# Varying a minibinder against an SH3 domain-containing protein

Our target was an SH3 domain-containing protein.

Target sequence: MKYIVIQSHVSNYPNPISLEKGDTVLIGNKYVGPENWNNWVYCYEERNNREGWVPEQIIHSKSKSVGFIIERYTAKELNVNVGEILVGSKELNGWIWCENVDKEAEGWVPKQNLGIS

Starting minibinder: MALEDMTPEELAAKYLPLVRRIAAAQGVEPTEEELSRMQVNPFYDENGDFPYVRAHVRYQSEEGVDSLRIRFDADGWIYLVANGAEPEPIERLQ

Folding the sequences together gives this model.
Amino acid sequence: MKYIVIQSHVSNYPNPISLEKGDTVLIGNKYVGPENWNNWVYCYEERNNREGWVPEQIIHSKSKSVGFIIERYTAKELNVNVGEILVGSKELNGWIWCENVDKEAEGWVPKQNLGIS
Amino acid sequence: MALEDMTPEELAAKYLPLVRRIAAAQGVEPTEEELSRMQVNPFYDENGDFPYVRAHVRYQSEEGVDSLRIRFDADGWIYLVANGAEPEPIERLQ
Repeated sequence: MKYIVIQSHVSNYPNPISLEKGDTVLIGNKYVGPENWNNWVYCYEERNNREGWVPEQIIHSKSKSVGFIIERYTAKELNVNVGEILVGSKELNGWIWCENVDKEAEGWVPKQNLGIS
Repeated sequence: MALEDMTPEELAAKYLPLVRRIAAAQGVEPTEEELSRMQVNPFYDENGDFPYVRAHVRYQSEEGVDSLRIRFDADGWIYLVANGAEPEPIERLQ
């Protein structure tokens, strides 16, 4: 689906959490906020010393503290400016995985920052 | 109150004074709005024990949005954290 950016989004995290199927994570708190971004869980991955928000849908919990990842995932966000055209391919929990073909860049963008193009 | 019984808001309030002091020591001055969005998360081992607390503040710097990430160990050690790097010890609380 094509989107137009109606509000800029900037993330400057050089090493977002990146996970493969079967990876173990430590499980932190669920996201709480006014943006209606439900079902995000803050996780820590020890091997690469990375942390970030992970969709609850891809976590198989062994206990309240430890889980296995069931699907490849990255928390990488896409920096976008008002008026840019993006192609969205996946929606999770109020975020859309977008590609800017002209810049050969991709990542998560909040759905609220996007309009239908 | 045990850390495992605290809400995210209670955890943030508990660690905020330390985060302010550490930020100042690092030359970082987050706004009050940025501090209000601070993430504080306890992490447990397999037995549900509580090995450490991590705090994360996003703030605007001259080069864009940056992060201050801090680990608080149960033995009182405090570390600065960066992705892909060894945590850097900065002090120990008594």

Every structure and binding outcome here was computed, with no measurement behind it.

## 1. N41E

We begin with N41E, which rendered the binder less sticky toward the target in the prediction. Asn41, on the binder's first strand, had hydrogen-bonded to the backbone of target Asn29 and rested against target Tyr42. The variant could not be placed reliably, so we can only infer the reason: glutamate adds a charge and lacks asparagine's hydrogen-bond donor. The starting design remained our running best, the incumbent.

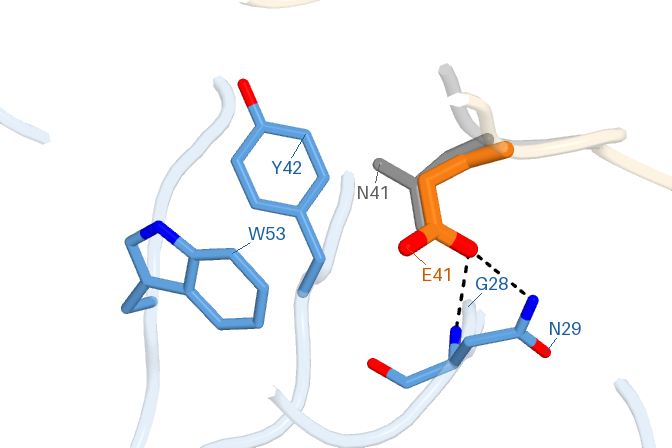
N41E, with the old side chain in gray, the new one in orange, and target Gly28, Asn29, Tyr42 and Trp53 in blue. These views use one predicted model apiece and draw its polar contacts as dashes; only those that persist from model to model count as bonds in the text.

## 2. F43E/N83H

Upon F43E/N83H, the complex was predicted to form less readily. Binder Phe43, on the first strand, had lain across target Leu26, Ile27, Gly28, Tyr42, Cys43 and Tyr44, while Asn83, in a binder loop, had met target Asn15 and Arg50. No dependable binding geometry emerged. Losing the ring was a plausible cause, but this trial could not separate the substitutions, and neither was kept.

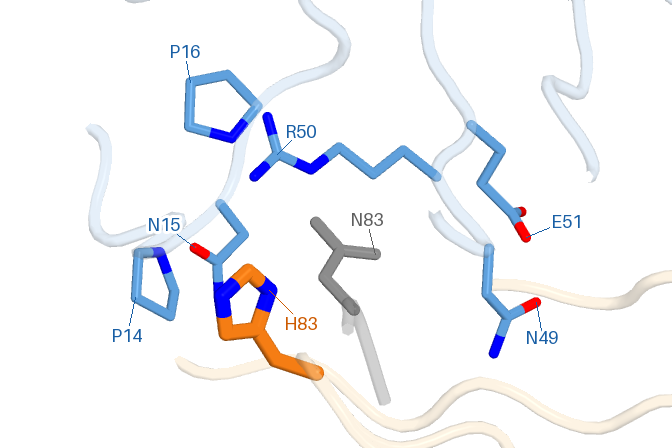
N83H, with the variant laid onto the earlier design's pose, near target Asn15, Asn49 and Arg50.

## 3. R58P/N83D

According to the prediction, R58P/N83D made the binder better at holding the target. On the binder's second strand, Arg58 had hydrogen-bonded to target Tyr13, whereas proline leaned on target Asn12. Binder Asp83 still hydrogen-bonded to target Asn15 and added a salt bridge to target Arg50. Elsewhere, binder Arg54 let go of target Glu51. An acid facing an arginine makes chemical sense, but either substitution could have contributed. Both entered the new incumbent.

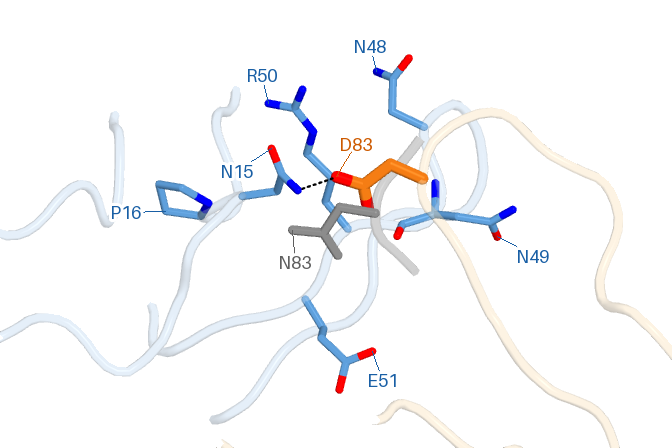
N83D among target Asn15, Asn48, Asn49 and Arg50.

## 4. F43E

Introducing F43E alone sharply lowered predicted binding. Think of what binder Phe43 had covered: a stretch of target strands including Leu26, Ile27 and Tyr44. Burying a carboxylate there would probably mean shedding water with little in return, though the variant gave no trustworthy structure to inspect. The incumbent kept its phenylalanine.

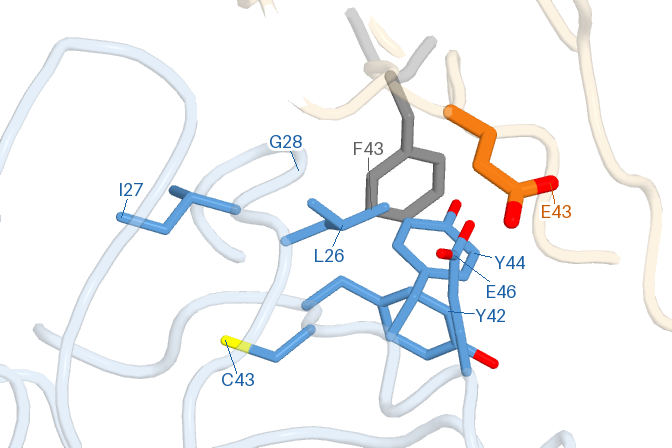
F43E with target Leu26, Ile27, Gly28, Tyr42, Cys43 and Tyr44.

## 5. D66L

For the D66L variant, the modelled interface bound about as well as before. Position 66, on the binder's third strand, only grazed target Pro14, whether it held aspartate or leucine. Binder Gln39 picked up target Tyr42, and binder Asp83 lost its hydrogen bond to target Asn15. Charge at this peripheral position apparently mattered little, and the incumbent stood.

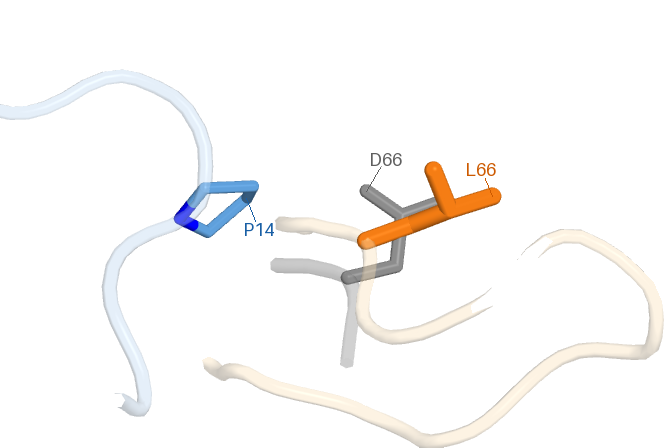
D66L beside target Pro14.

## 6. Y52F

With Y52F made, the binder was expected to bind the target far better. In the incumbent, Tyr52 on the second strand had no lasting contact with the target, but phenylalanine settled against target Leu26 and Tyr44. Notice that the only chemical difference was a hydroxyl, whose removal presumably let the ring sit more comfortably on this nonpolar patch. Meanwhile, target Glu51 switched its salt bridge from binder Arg69 to binder Arg54. This variant became the incumbent.

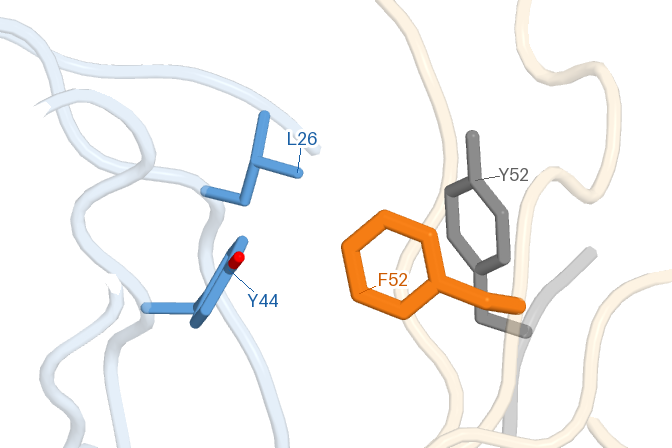
Y52F with target Leu26 and Tyr44.

## 7. A85E

A85E left the modelled binder about as sticky toward the target as before. Ala85, in a binder loop, had made no consistent contact, and glutamate merely brushed target Asn49. The new charge could probably stay in water, at little cost or benefit. It was not carried forward.

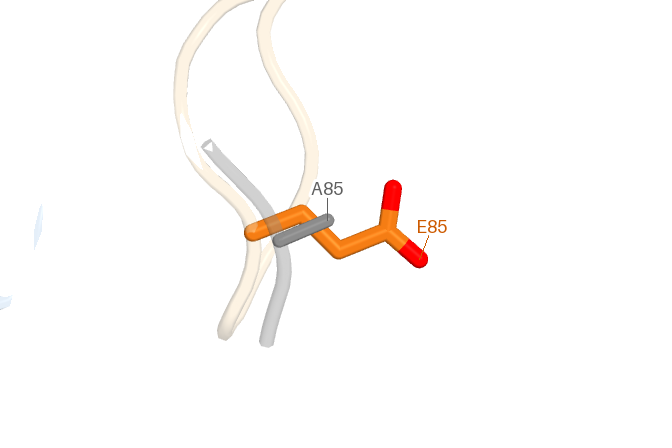
A85E, with no target residue close enough to be drawn.

## 8. V40Q

Upon V40Q, the complex formed far less readily in the prediction. Both side chains scarcely reached target Asn29, so direct contact did not explain it. But consider the neighbors on the binder's first strand: Gln39 came away from target Trp53, and Asn41 lost its hydrogen bond to the target's Asn29 backbone. Valine favors strand geometry and may have held them in place. The incumbent retained it.

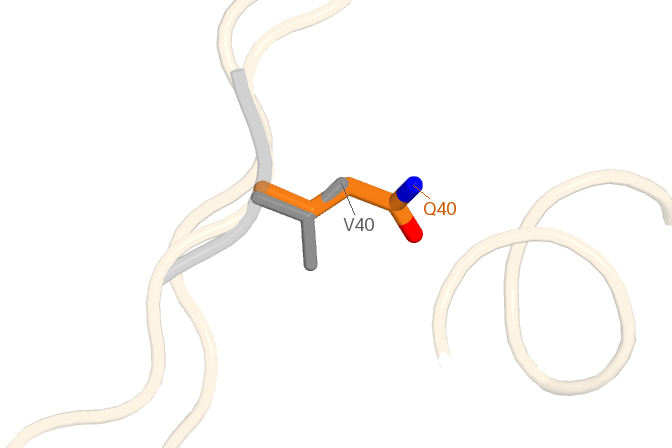
V40Q, with no target residue within drawing range.

## 9. Y44S/H56I

By the calculation, Y44S/H56I made the binder much worse at holding the target. The binder's own Tyr44, in a loop, had only skirted the target, as did serine. On the binder's second strand, His56 had contacted target Tyr13 and Glu51, while isoleucine retained just the tyrosine. Binder Asn41 also lost its hydrogen bond to target Asn29. We cannot divide the blame between the substitutions, and both were dropped.

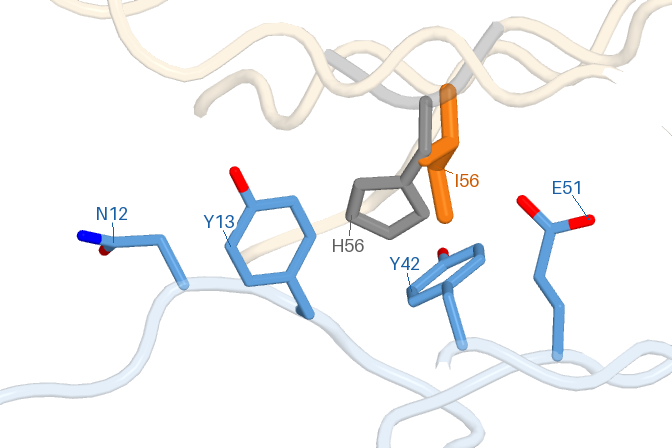
H56I among target Asn12, Tyr13, Tyr42 and Glu51.

## 10. H56R

Introducing H56R greatly lowered computed binding. Yet binder Arg56 kept contact with target Tyr13 and Glu51, and even added a hydrogen bond to the backbone of target Asn12. The visible loss lay elsewhere, again in the bond from binder Asn41 to target Asn29. Perhaps the longer side chain nudged the interface out of alignment where histidine's compact ring had fitted. The incumbent was unchanged.

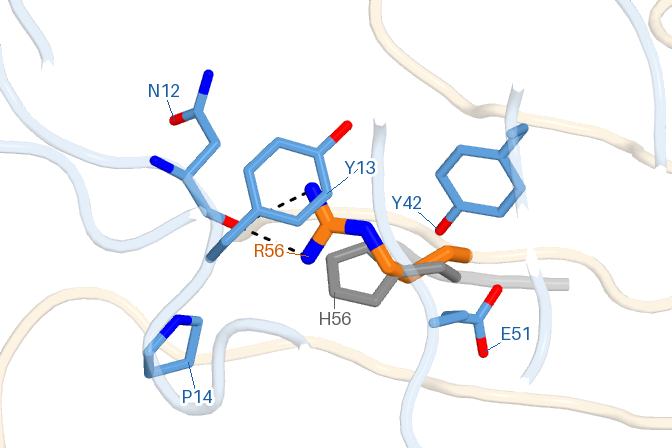
H56R with target Asn12, Tyr13, Pro14, Tyr42 and Glu51.

## 11. F43S/E46F

For the F43S/E46F variant, the interface was predicted to bind far worse. Serine removed the binder ring that had covered target Leu26, Ile27 and Tyr44, while phenylalanine replaced a binder loop glutamate lying against target Val66. The calculation found no convincing arrangement of the partners. Given trial 4, we might suspect the loss of Phe43, although E46F was never tested alone. Neither was retained.

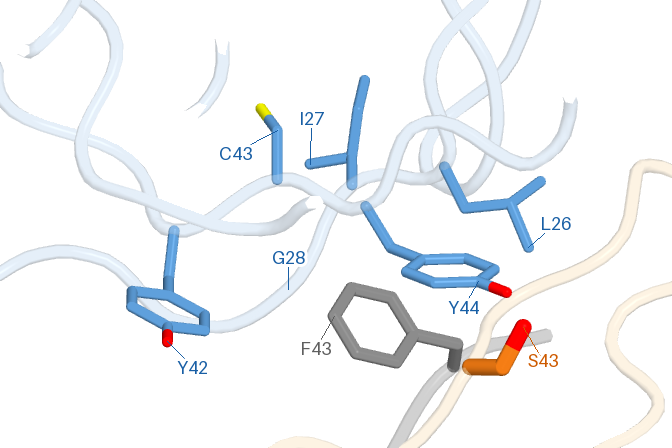
F43S, with the variant laid onto the earlier design's pose, near target Leu26, Ile27, Tyr42 and Tyr44.

## 12. D83L

Once D83L was made, the binder was expected to bind less well. Leucine in this binder loop still touched target Asn15, but could not replace the salt bridge to target Arg50. That suggested the negative charge was useful, without telling us how much of the gain in trial 3 it had supplied. Asp83 stayed in the incumbent.

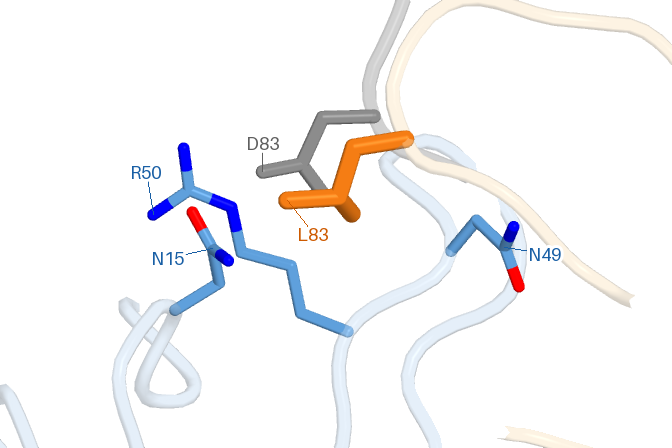
D83L beside target Asn15, Asn49 and Arg50.

## 13. D66G

D66G rendered the binder less sticky in the model. Like aspartate, glycine hardly met target Pro14, and although binder Arg69 left target Asn15, new hydrogen bonds appeared elsewhere, so the contacts offered no clear explanation. Recall that leucine had been tolerated here. Glycine's flexibility may have loosened the binder's third strand, a likelier cause than the lost charge. The incumbent stood.

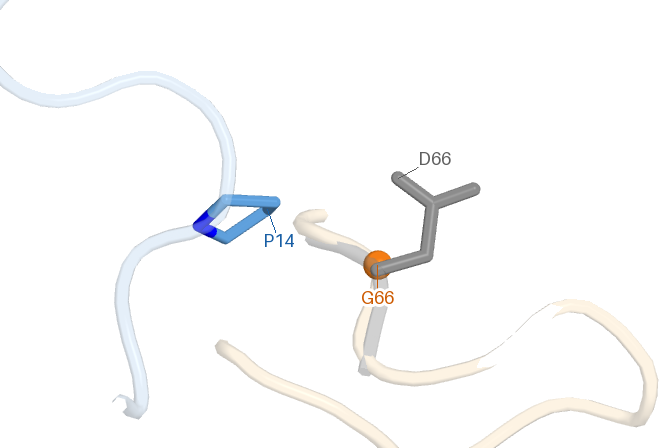
D66G next to target Pro14.

## 14. N41I/F52L

Upon N41I/F52L, the predicted complex formed much less readily. Binder Ile41 still lay against target Tyr42, but its hydrocarbon side chain could not hydrogen-bond to target Asn29. Binder Leu52 did not maintain the ring's contacts with target Leu26 and Tyr44, and binder Gln39 slipped off target Tyr42 and Trp53. Either substitution could have been costly, and neither went forward.

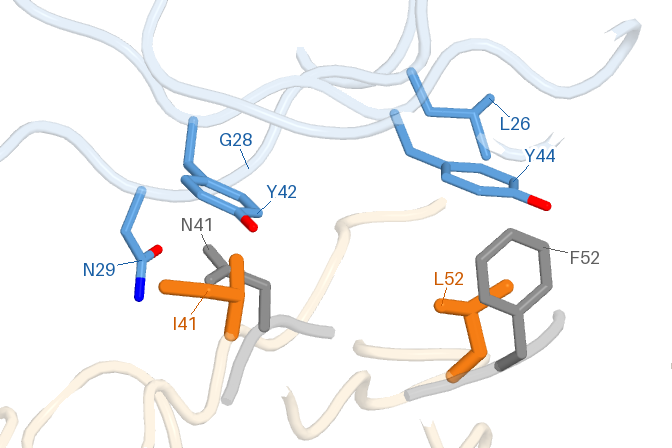
N41I/F52L with target Leu26, Gly28, Asn29, Tyr42 and Tyr44.

## 15. R54A

According to the prediction, R54A made the binder better at holding the target. Alanine, on the binder's second strand, preserved contact with target Tyr44 but gave up the salt bridge to target Glu51. Binder Arg69 took that bridge over, and binder Pro87 came against target Asn49. One reading is that the arginines had been competing for the same glutamate, so trimming one relieved crowding while leaving the charge paired. This variant became the incumbent.

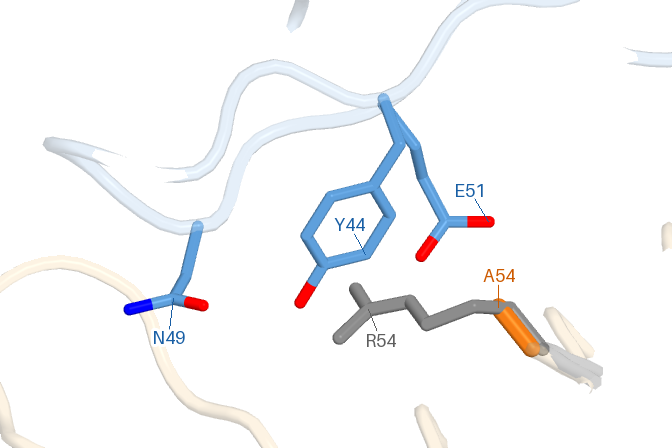
R54A among target Tyr44, Asn49 and Glu51.

## 16. A85N

Introducing A85N left predicted binding essentially intact. Alanine and asparagine alike made only glancing contact with target Asn49. As with glutamate earlier, this binder loop position seemed too peripheral to matter much, and the incumbent kept alanine.

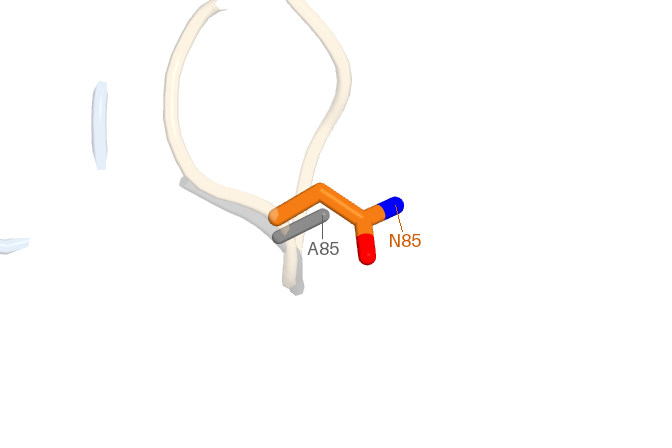
A85N, with no target residue near enough to appear.

## The best design and what the predictions favored

The best design carried Y52F/R54A/R58P/N83D. Its predicted binding was far better than that of the start, and its interface was modelled with confidence.

Final sequence: MALEDMTPEELAAKYLPLVRRIAAAQGVEPTEEELSRMQVNPFYDENGDFPFVAAHVPYQSEEGVDSLRIRFDADGWIYLVADGAEPEPIERLQ

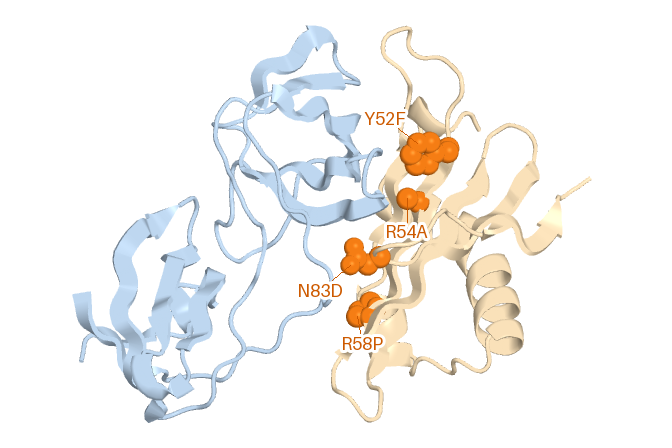
The whole final complex, with the target in pale blue, the binder in pale orange and side chains that differ from the start as orange spheres.

So what did this target want? The predictions favored nonpolar aromatic rings at binder positions 43 and 52, covering the patch around target Leu26 and Tyr44. Beside them, they favored binder Asn41, whose amide reached the target's Asn29 backbone, with Gln39 resting on target Tyr42 and Trp53. At binder position 56, histidine suited the space by target Tyr13 and Glu51.

Charges seemed most useful when each had a clear partner: binder Asp83 with target Arg50, and binder Arg69 with target Glu51, leaving a small side chain at position 54. Binder Pro58 met target Asn12, though its contribution was never isolated.

The predictions argued against an acid at binder position 41 or 43, arginine at 56 and leucine at 83. Position 85 tolerated both replacements tried, but slight contact did not always mean freedom to change. In the binder's strands, the predictions favored keeping valine at 40 and avoiding glycine at 66, probably to preserve the shape that presented the other side chains to the target.